# Reading a minibinder interface on a metallophosphoesterase

The starting design was a 74-residue minibinder, modelled with two helices and their connecting loop lying against a loop-rich surface of its target, a metallophosphoesterase from Alphaproteobacteria. Every structure and effect on binding here is a computed estimate, presumably reasonable but never measured.

Target sequence: MTVFFTGDTHFGDHRTINIQKRPFASVAEMDTVLIERWNATVAPEDVVWHLGDVARRAADVPALLARLHGIKHLLRGNNDPDETAAATGWASVVDYAEIEVDGRRLVLCHYPFRSWNGQHKGALNLHGHSHGRLKPMPRQFDVGVDARDFAPVRLQQLLPPA

Starting binder sequence: MVRIRLTNAAGESYTLEVPDIDVASPEAFRELERIQRELFRILRALGASQDSAETRRFLELAQRLLEAIEEAQR

Predicted structure:
């Protein structure tokens, strides 16, 4: 069982292709690539924390979650309405979380913080929302697909090489 | 001034006060950091994970303030 992070998938959202200059010719191509890279990365028994902004249409979310591998937790973003949050397929839905992975404390929210709990003791802030455009603070990481080659990532992929 | 009441399932309640911030002020980022630290104190007191409309409202407000300060200080 491995823990992965992702965000800002914006499934079904053709506007995001243009706004974020995503390298896809259509929303159908984008959704196909997003699903393929997710399932090539995440095994069915793995855990995924999705840091928000899941899909344009809340009605699509249950079918999307059924197609995607892993046990899924949602950090709710500004484009995740109640229907998305209530969709079948989430193991949990929260607005803010503190978790521990591989001995490291993580502070999770859709939004980046200027200051976070445990910051000066080595805690990491993982976020979405910025679509790869935010200059990061130390120990702060955008895990959204625009920043991470359109695939979920492990914690080690965010940290400097050992 | 905005007041946001955050409550856990046990009925414990805390009020976060968000003052009007002069986004052009040299103290604006420091004020935002102070408010975010108070939020984290409250969230810790309420539990490590939160799902409430009031929590969402504050997180969105804090993000809008951050963006406004960054724009004014550009």
């Amino acid at each position: 069982m491995t823990v992965f992070f992702t965000g800002d998938t914006h499934f079904g959202d053709h506007r995001t292709i243009n706004i974020q200059k995503r390298p896809f010719a259509s929303v159908a191509e984008m959704d196909t690539v997003l699903i393929e890279r997710w399932n090539a990365t995440v095994a069915p028994e793995d855990v995924v924390w999705h840091l928000g902004d899941v899909a344009r249409r809340a009605a699509d979310v249950p079918a999307l979650l059924a197609r995607l591998h892993g046990i899924k937790h949602l950090l709710r973003g500004n484009n995740d309405p109640d229907e998305t949050a209530a969709a079948t397929g989430w193991a949990s839905v929260v607005d803010y979380a503190e978790i521990e992975v591989d001995g490291r404390r993580l502070v999770l929210c859709h939004y980046p913080f200027r200051s976070w709990n445990g910051q000066h003791k080595g805690a990491l802030n993982l976020h979405g929302h910025s679509h790869g455009r935010l200059k990061p603070m130390p120990r702060q990481f955008d895990v959204g697909v625009d920043a991470r080659d359109f695939a979920p990532v492990r914690l080690q992929q965010l940290l400097p090489p050992a | 001034m905005v007041r946001i009441r955050l409550t856990n399932a046990a009925g414990e309640s805390y009020t976060l006060e968000v003052p009007d911030i002069d986004v052009a002020s040299p103290e604006a980022f420091r004020e935002l950091e102070r408010i975010q630290r108070e939020l984290f104190r409250i969230l810790r007191a309420l539990g490590a994970s939160q799902d409430s409309a009031e929590t969402r409202r504050f997180l969105e407000l804090a993000q809008r303030l951050l963006e406004a300060i960054e724009e004014a200080q550009r």

The binder's first helix ran along the target loop from Phe113 to Asn117 and reached target Tyr96. Its connecting loop passed beside target Asp95, and its second helix continued across target Tyr111 toward His129. Each round mutated the working design, meaning the best design up to that point.

## Round 1: Ser49→Tyr

Binder Ser49, in the connecting loop, only grazed target Val94, Tyr96 and Ala97. Next to the working design, the Ser49→Tyr variant was predicted to bind about equally well.

The tyrosine lay against target Tyr96, Ala97 and Glu98. Binder Asp51 gained a salt bridge to target Arg76 and binder Thr55 met target Asp95, while binder Phe40 lost touch with target Ser115. The new contacts brought no evident net benefit, and the mutation was not kept.

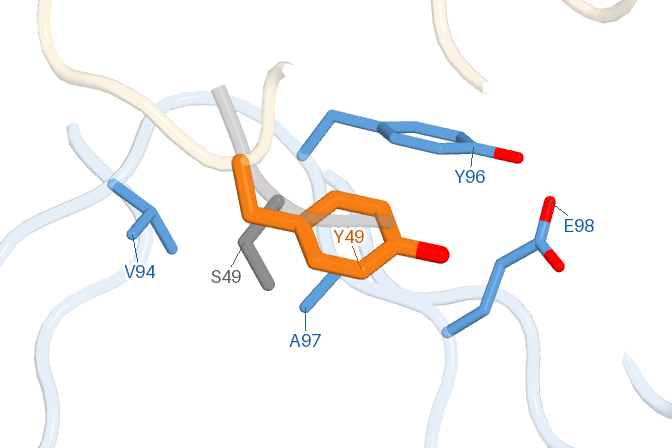
Ser49→Tyr, with the old side chain in gray, the new one in orange, and target Val94, Tyr96, Ala97 and Glu98 in blue. These views use one predicted model apiece and draw its polar contacts as dashes; the text counts only contacts that most of the models share.

## Round 2: Asp51→Tyr + Arg56→Glu

Binder Asp51, in the loop, sat near the like charge of target Asp95. Binder Arg56, on the second helix, formed a salt bridge with that aspartate and rested against target Arg76. The double variant's predicted affinity sank below that of the working design.

It could not be placed reliably on the target. Reversing the charge at position 56 plausibly turned attraction to Asp95 into repulsion, although the two mutations were not separated.

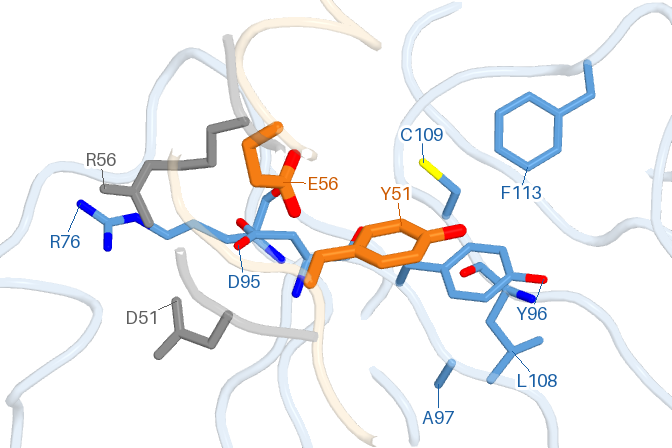
Asp51→Tyr + Arg56→Glu, overlaid on the earlier pose near target Arg76, Asp95 and Tyr96.

## Round 3: Phe40→Val

Binder Phe40, on the first helix, touched target Tyr96, Phe113, Ser115, Trp116 and Asn117. Set against the working design, the Phe40→Val variant was modelled as a roughly equivalent binder.

Valine reached only Tyr96, and binder Gln36 lost its hydrogen bond to the target Ser115 backbone. Meanwhile, binder Arg44 and Asp51 gained salt bridges to target Glu98 and Arg76, respectively. A smaller nonpolar residue apparently sufficed, perhaps helped by these adjustments. The working design kept phenylalanine.

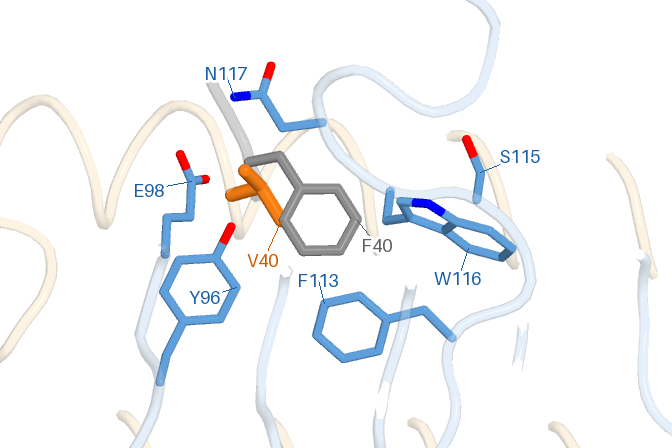
Phe40→Val among target Tyr96, Glu98, Phe113, Ser115, Trp116 and Asn117.

## Round 4: Phe40→Ser

The same binder phenylalanine, seated against target Tyr96, Phe113 and Trp116, next became serine. Once Phe40→Ser was introduced, the computed interaction weakened sharply.

No dependable bound structure emerged. Since valine had been tolerated, loss of the ring alone was an unlikely cause. Serine was probably too small and polar to cover this aromatic patch.

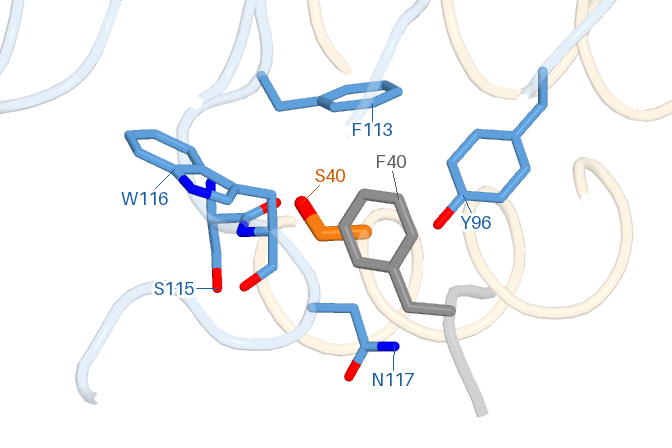
Phe40→Ser, superimposed on the earlier pose beside target Tyr96, Phe113 and Trp116.

## Round 5: Glu33→Asp + Leu59→Lys

Binder Glu33, on the first helix, made a salt bridge with target Arg114. Binder Leu59, on the second, nestled among target Asp95, Cys109, Tyr111 and Phe113. With both mutations applied, binding was expected to go down steeply.

The variant's position on the target was uncertain. Burying lysine's charge among largely nonpolar neighbours would be costly, and the shorter aspartate might reach Arg114 less easily. Either or both could have been responsible.

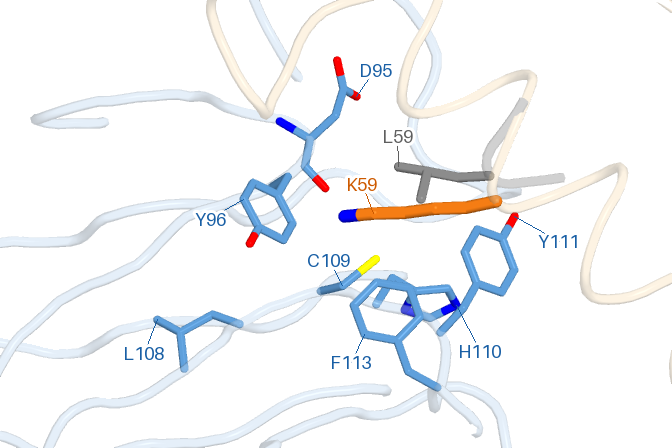
Leu59→Lys, laid over the earlier pose among target Asp95, Cys109, Tyr111 and Phe113.

## Round 6: Leu32→Pro

Binder Leu32, in the first helix, made only glancing contact with target Arg114. Compared with the working design, the Leu32→Pro variant was predicted to bind less well.

Its contacts could not be assigned with confidence. Proline lacks the amide hydrogen needed for helical hydrogen bonding, so it may have distorted the helix that presented binder Glu33 and Gln36.

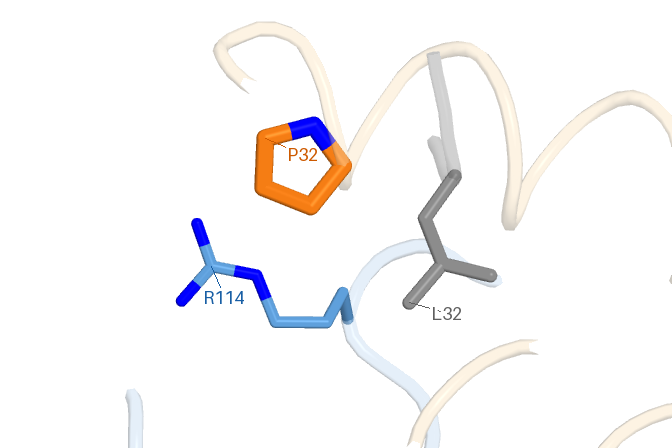
Leu32→Pro, overlaid on the earlier pose next to target Arg114.

## Round 7: Arg44→Lys

Binder Arg44, late in the first helix, hydrogen-bonded to target Asn117. The Arg44→Lys variant's modelled affinity stayed about level with that of the working design.

Lysine preserved the positive charge but only brushed Asn117, which suggested that this hydrogen bond contributed little. Arginine was retained.

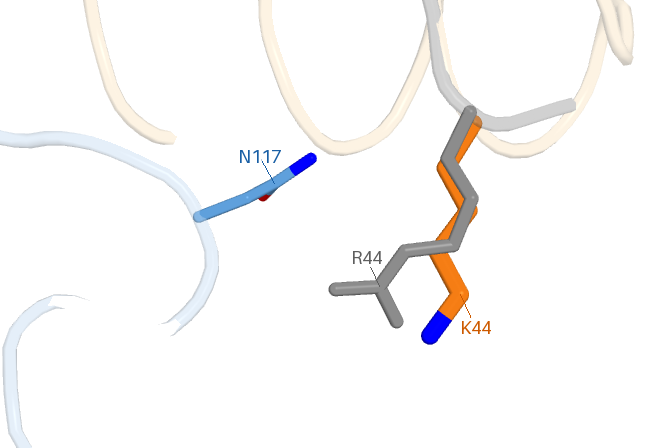
Arg44→Lys beside target Asn117.

## Round 8: Gln63→Asn

Binder Gln63, on the second helix, leaned on target Tyr111 and His129. Set against the working design, the Gln63→Asn variant was a stronger predicted binder.

Asparagine maintained the Tyr111 contact and formed a hydrogen bond with His129. Shortening the side chain by one methylene probably put its amide at a better distance from the histidine. The mutation was carried forward into the working design.

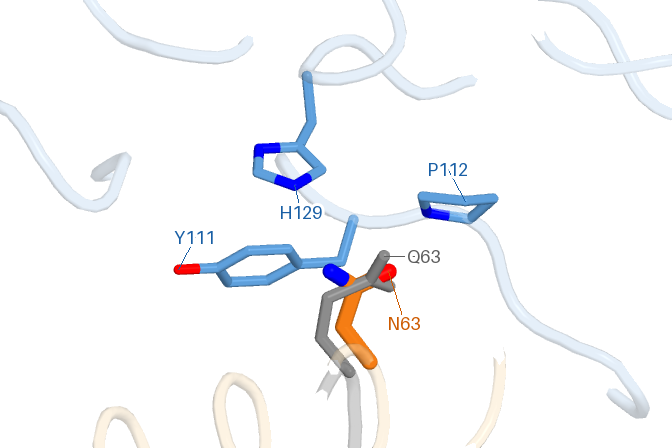
Gln63→Asn with target Tyr111, Pro112 and His129.

## Round 9: Arg56→Tyr

Binder Arg56 still paired with target Asp95 while lying close to the positive charge of target Arg76. Once Arg56→Tyr was introduced, the modelled interaction weakened greatly.

No trustworthy placement was found. Tyrosine would remove any repulsion from Arg76, but it would also give up the salt bridge and add a rigid ring, apparently a poor exchange.

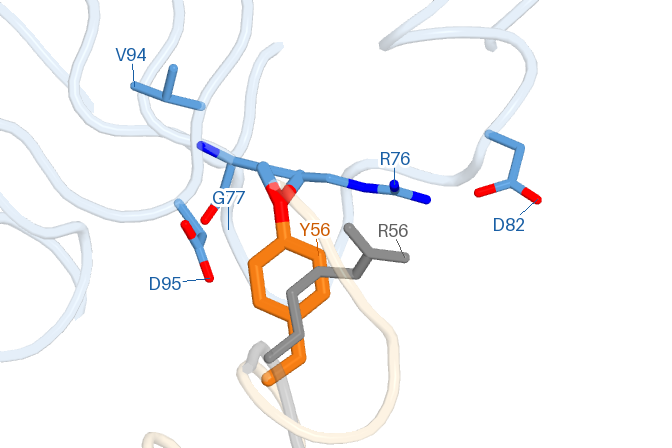
Arg56→Tyr near target Arg76, Asp82 and Asp95.

## Round 10: Phe40→Tyr + Glu67→Phe

In the working design, binder Phe40 contacted target Tyr96, Phe113 and Trp116, and binder Glu67, on the second helix, hydrogen-bonded to target His129. With both mutations applied, predicted binding stayed essentially flat.

Tyr40 lay against target Ser115, Trp116 and Asn117, while Phe67 traded the hydrogen bond for contact with target Leu134. Binder Arg44 also gained a salt bridge to target Glu98. Each mutation may have been neutral, or their effects may have cancelled. Neither was kept.

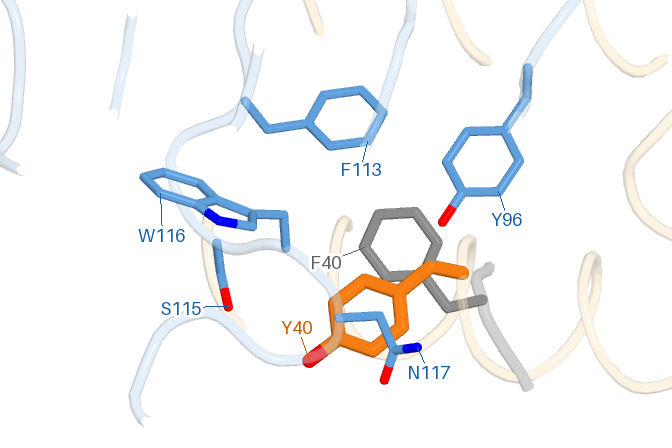
Phe40→Tyr among target Tyr96, Phe113, Ser115, Trp116 and Asn117.

## Round 11: Leu66→Val

Binder Leu66, on the second helix, just reached target Pro112. Next to the working design, the Leu66→Val variant was computed to bind worse.

Valine rested against target Arg114, so the contacts did not explain the decline. One possibility was that valine, which branches close to the backbone, suited the helix less well than leucine.

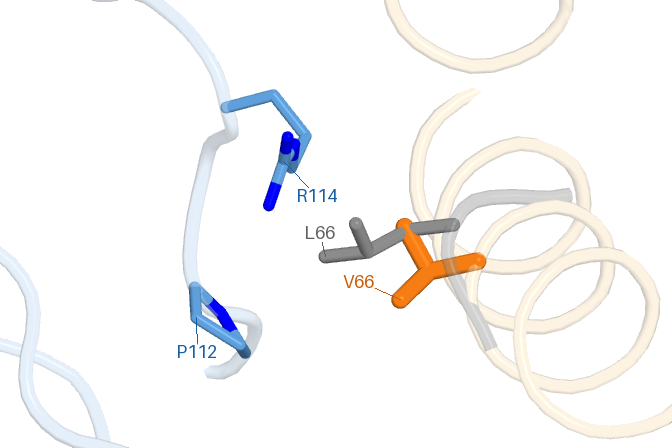
Leu66→Val near target Pro112 and Arg114.

## Round 12: Arg56→Asn

Binder Arg56, the salt-bridge partner of target Asp95 and neighbour of target Arg76, was exchanged for a short, neutral amide. The Arg56→Asn variant's expected affinity fell far below that of the working design.

Its bound arrangement remained unresolved. With both a large and a small neutral replacement faring badly, the likeliest requirement was arginine's combination of reach and positive charge.

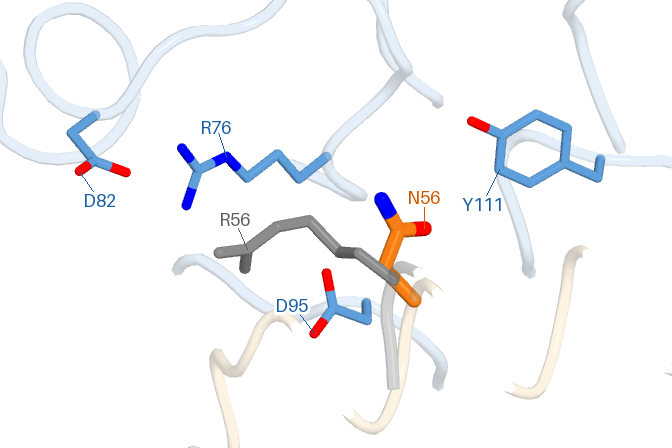
Arg56→Asn with target Arg76, Asp82, Asp95 and Tyr111.

## Round 13: Thr55→His

Binder Thr55, early in the second helix, sat against target Asp95. Set beside the working design, the Thr55→His variant was modelled as a much weaker binder.

There were no reliable new contacts to inspect. The imidazole ring may have been too bulky for a spot where binder Ser52, Arg56 and Leu59 also converged on Asp95.

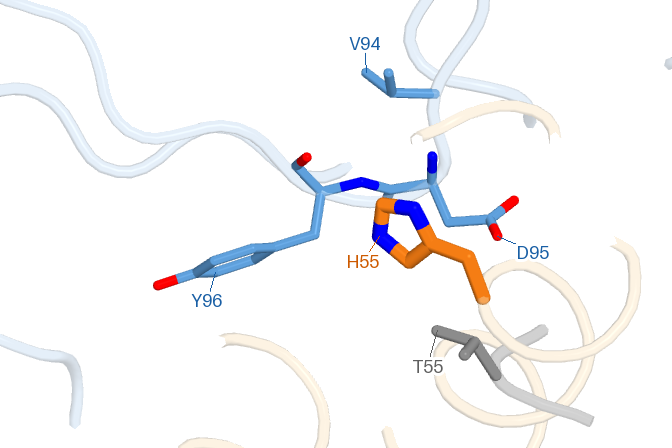
Thr55→His, superimposed on the earlier pose by target Val94, Asp95 and Tyr96.

## Round 14: Glu33→His

Binder Glu33 touched target Arg114 and Ser115, pairing its charge with the arginine. Once Glu33→His was introduced, the predicted interaction weakened.

Histidine stayed against Ser115 and hydrogen-bonded to it, and binder Phe40 gained contact with target Val107. The salt bridge to Arg114 was gone, however, and was probably worth more than these additions.

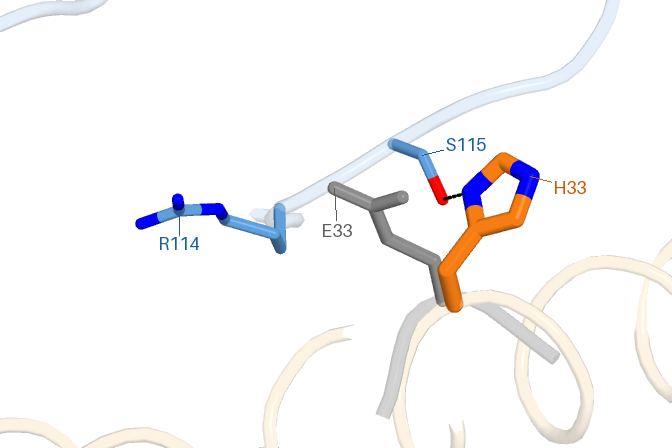
Glu33→His beside target Arg114 and Ser115.

## Round 15: Gln36→Arg

Binder Gln36, on the first helix, lay against target Phe113 and hydrogen-bonded to the backbone of target Arg114 and Ser115. With Gln36→Arg applied, binding was expected to drop substantially.

The complex could not be modelled with confidence. Arginine was probably too long to preserve those hydrogen bonds, and it would have brought another positive charge close to Arg114.

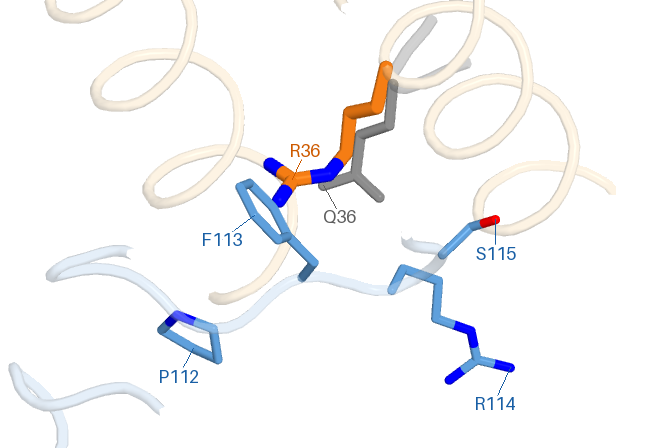
Gln36→Arg, laid over the earlier pose near target Pro112, Phe113, Arg114 and Ser115.

## Round 16: Ser49→Pro + Asp51→Asn

In the binder's loop, Ser49 now had no consistent target contact. Binder Asp51 touched target Val93 and formed a salt bridge with target Arg76, but remained near the negative target Asp95. Next to the working design, the double variant was predicted to bind better.

Pro49 likewise found no lasting partner. Asn51 gave up the salt bridge, and its backbone hydrogen-bonded to Asp95. Removing the charge may have relieved repulsion, while proline may have stiffened the loop, but neither mutation could be credited alone. Both were carried forward.

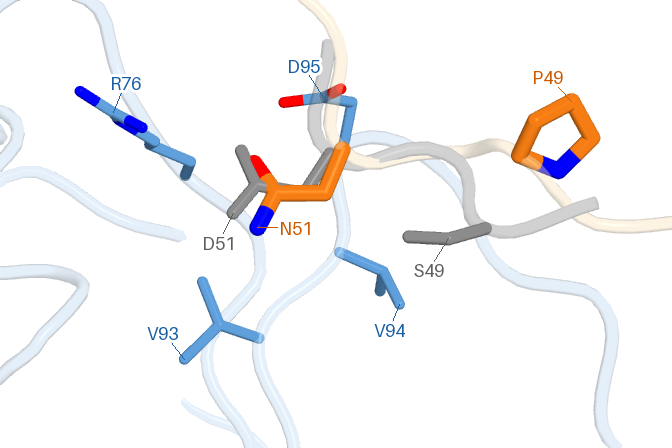
Ser49→Pro + Asp51→Asn with target Arg76, Val93, Val94 and Asp95.

## Round 17: Gln36→Glu

Binder Gln36 now rested on target Phe113 and Arg114, still bonded to the backbone of Arg114 and Ser115. The Gln36→Glu variant's computed affinity rose above that of the working design.

Glutamate preserved those contacts and added a hydrogen bond to the Ser115 side chain. Binder Pro49 and Asn51 gained contact with target Val94 and Val93, respectively, while binder Leu66 lost contact with Arg114. Similar in shape to glutamine but negatively charged, glutamate probably better matched the loop's hydrogen-bond donors and nearby arginine. The mutation was kept.

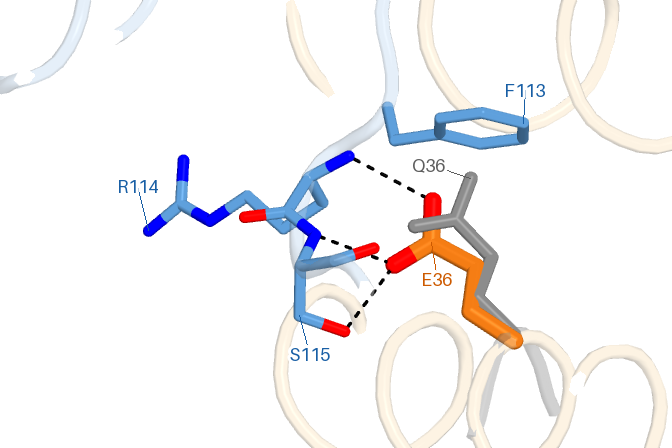
Gln36→Glu against target Phe113, Arg114 and Ser115.

## What this target wants from a binder

The best design overall carried Gln36→Glu + Ser49→Pro + Asp51→Asn + Gln63→Asn. It was predicted to bind far better than the start, with a confidently modelled interface.

Final binder sequence: MVRIRLTNAAGESYTLEVPDIDVASPEAFRELERIERELFRILRALGAPQNSAETRRFLELANRLLEAIEEAQR

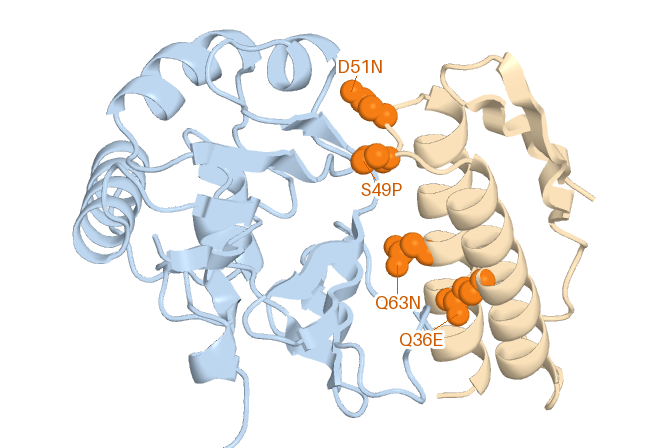
The whole final complex, with the target in pale blue, the binder in pale orange and the side chains that differ from the start as orange spheres.

The predictions favored complementary charges at two sites. Around target Arg114 and Ser115, they preferred glutamate at binder positions 33 and 36. Around target Asp95, they preferred arginine at binder position 56, a compact threonine at 55, and a loop combining Pro49 with neutral Asn51.

At the target's aromatic patch, they favored nonpolar bulk at binder position 40, where valine did about as well as phenylalanine. Binder Leu59 sat against target Tyr111 and Phe113 and probably also needed to be hydrophobic, though it was never changed alone. Asparagine at binder position 63 suited target His129, and leucine was preferred to valine at 66, whereas 44 accepted either arginine or lysine.

The predictions argued against proline at binder position 32, histidine at 33 or 55, arginine at 36, serine at 40, and giving up the long, positive side chain at 56.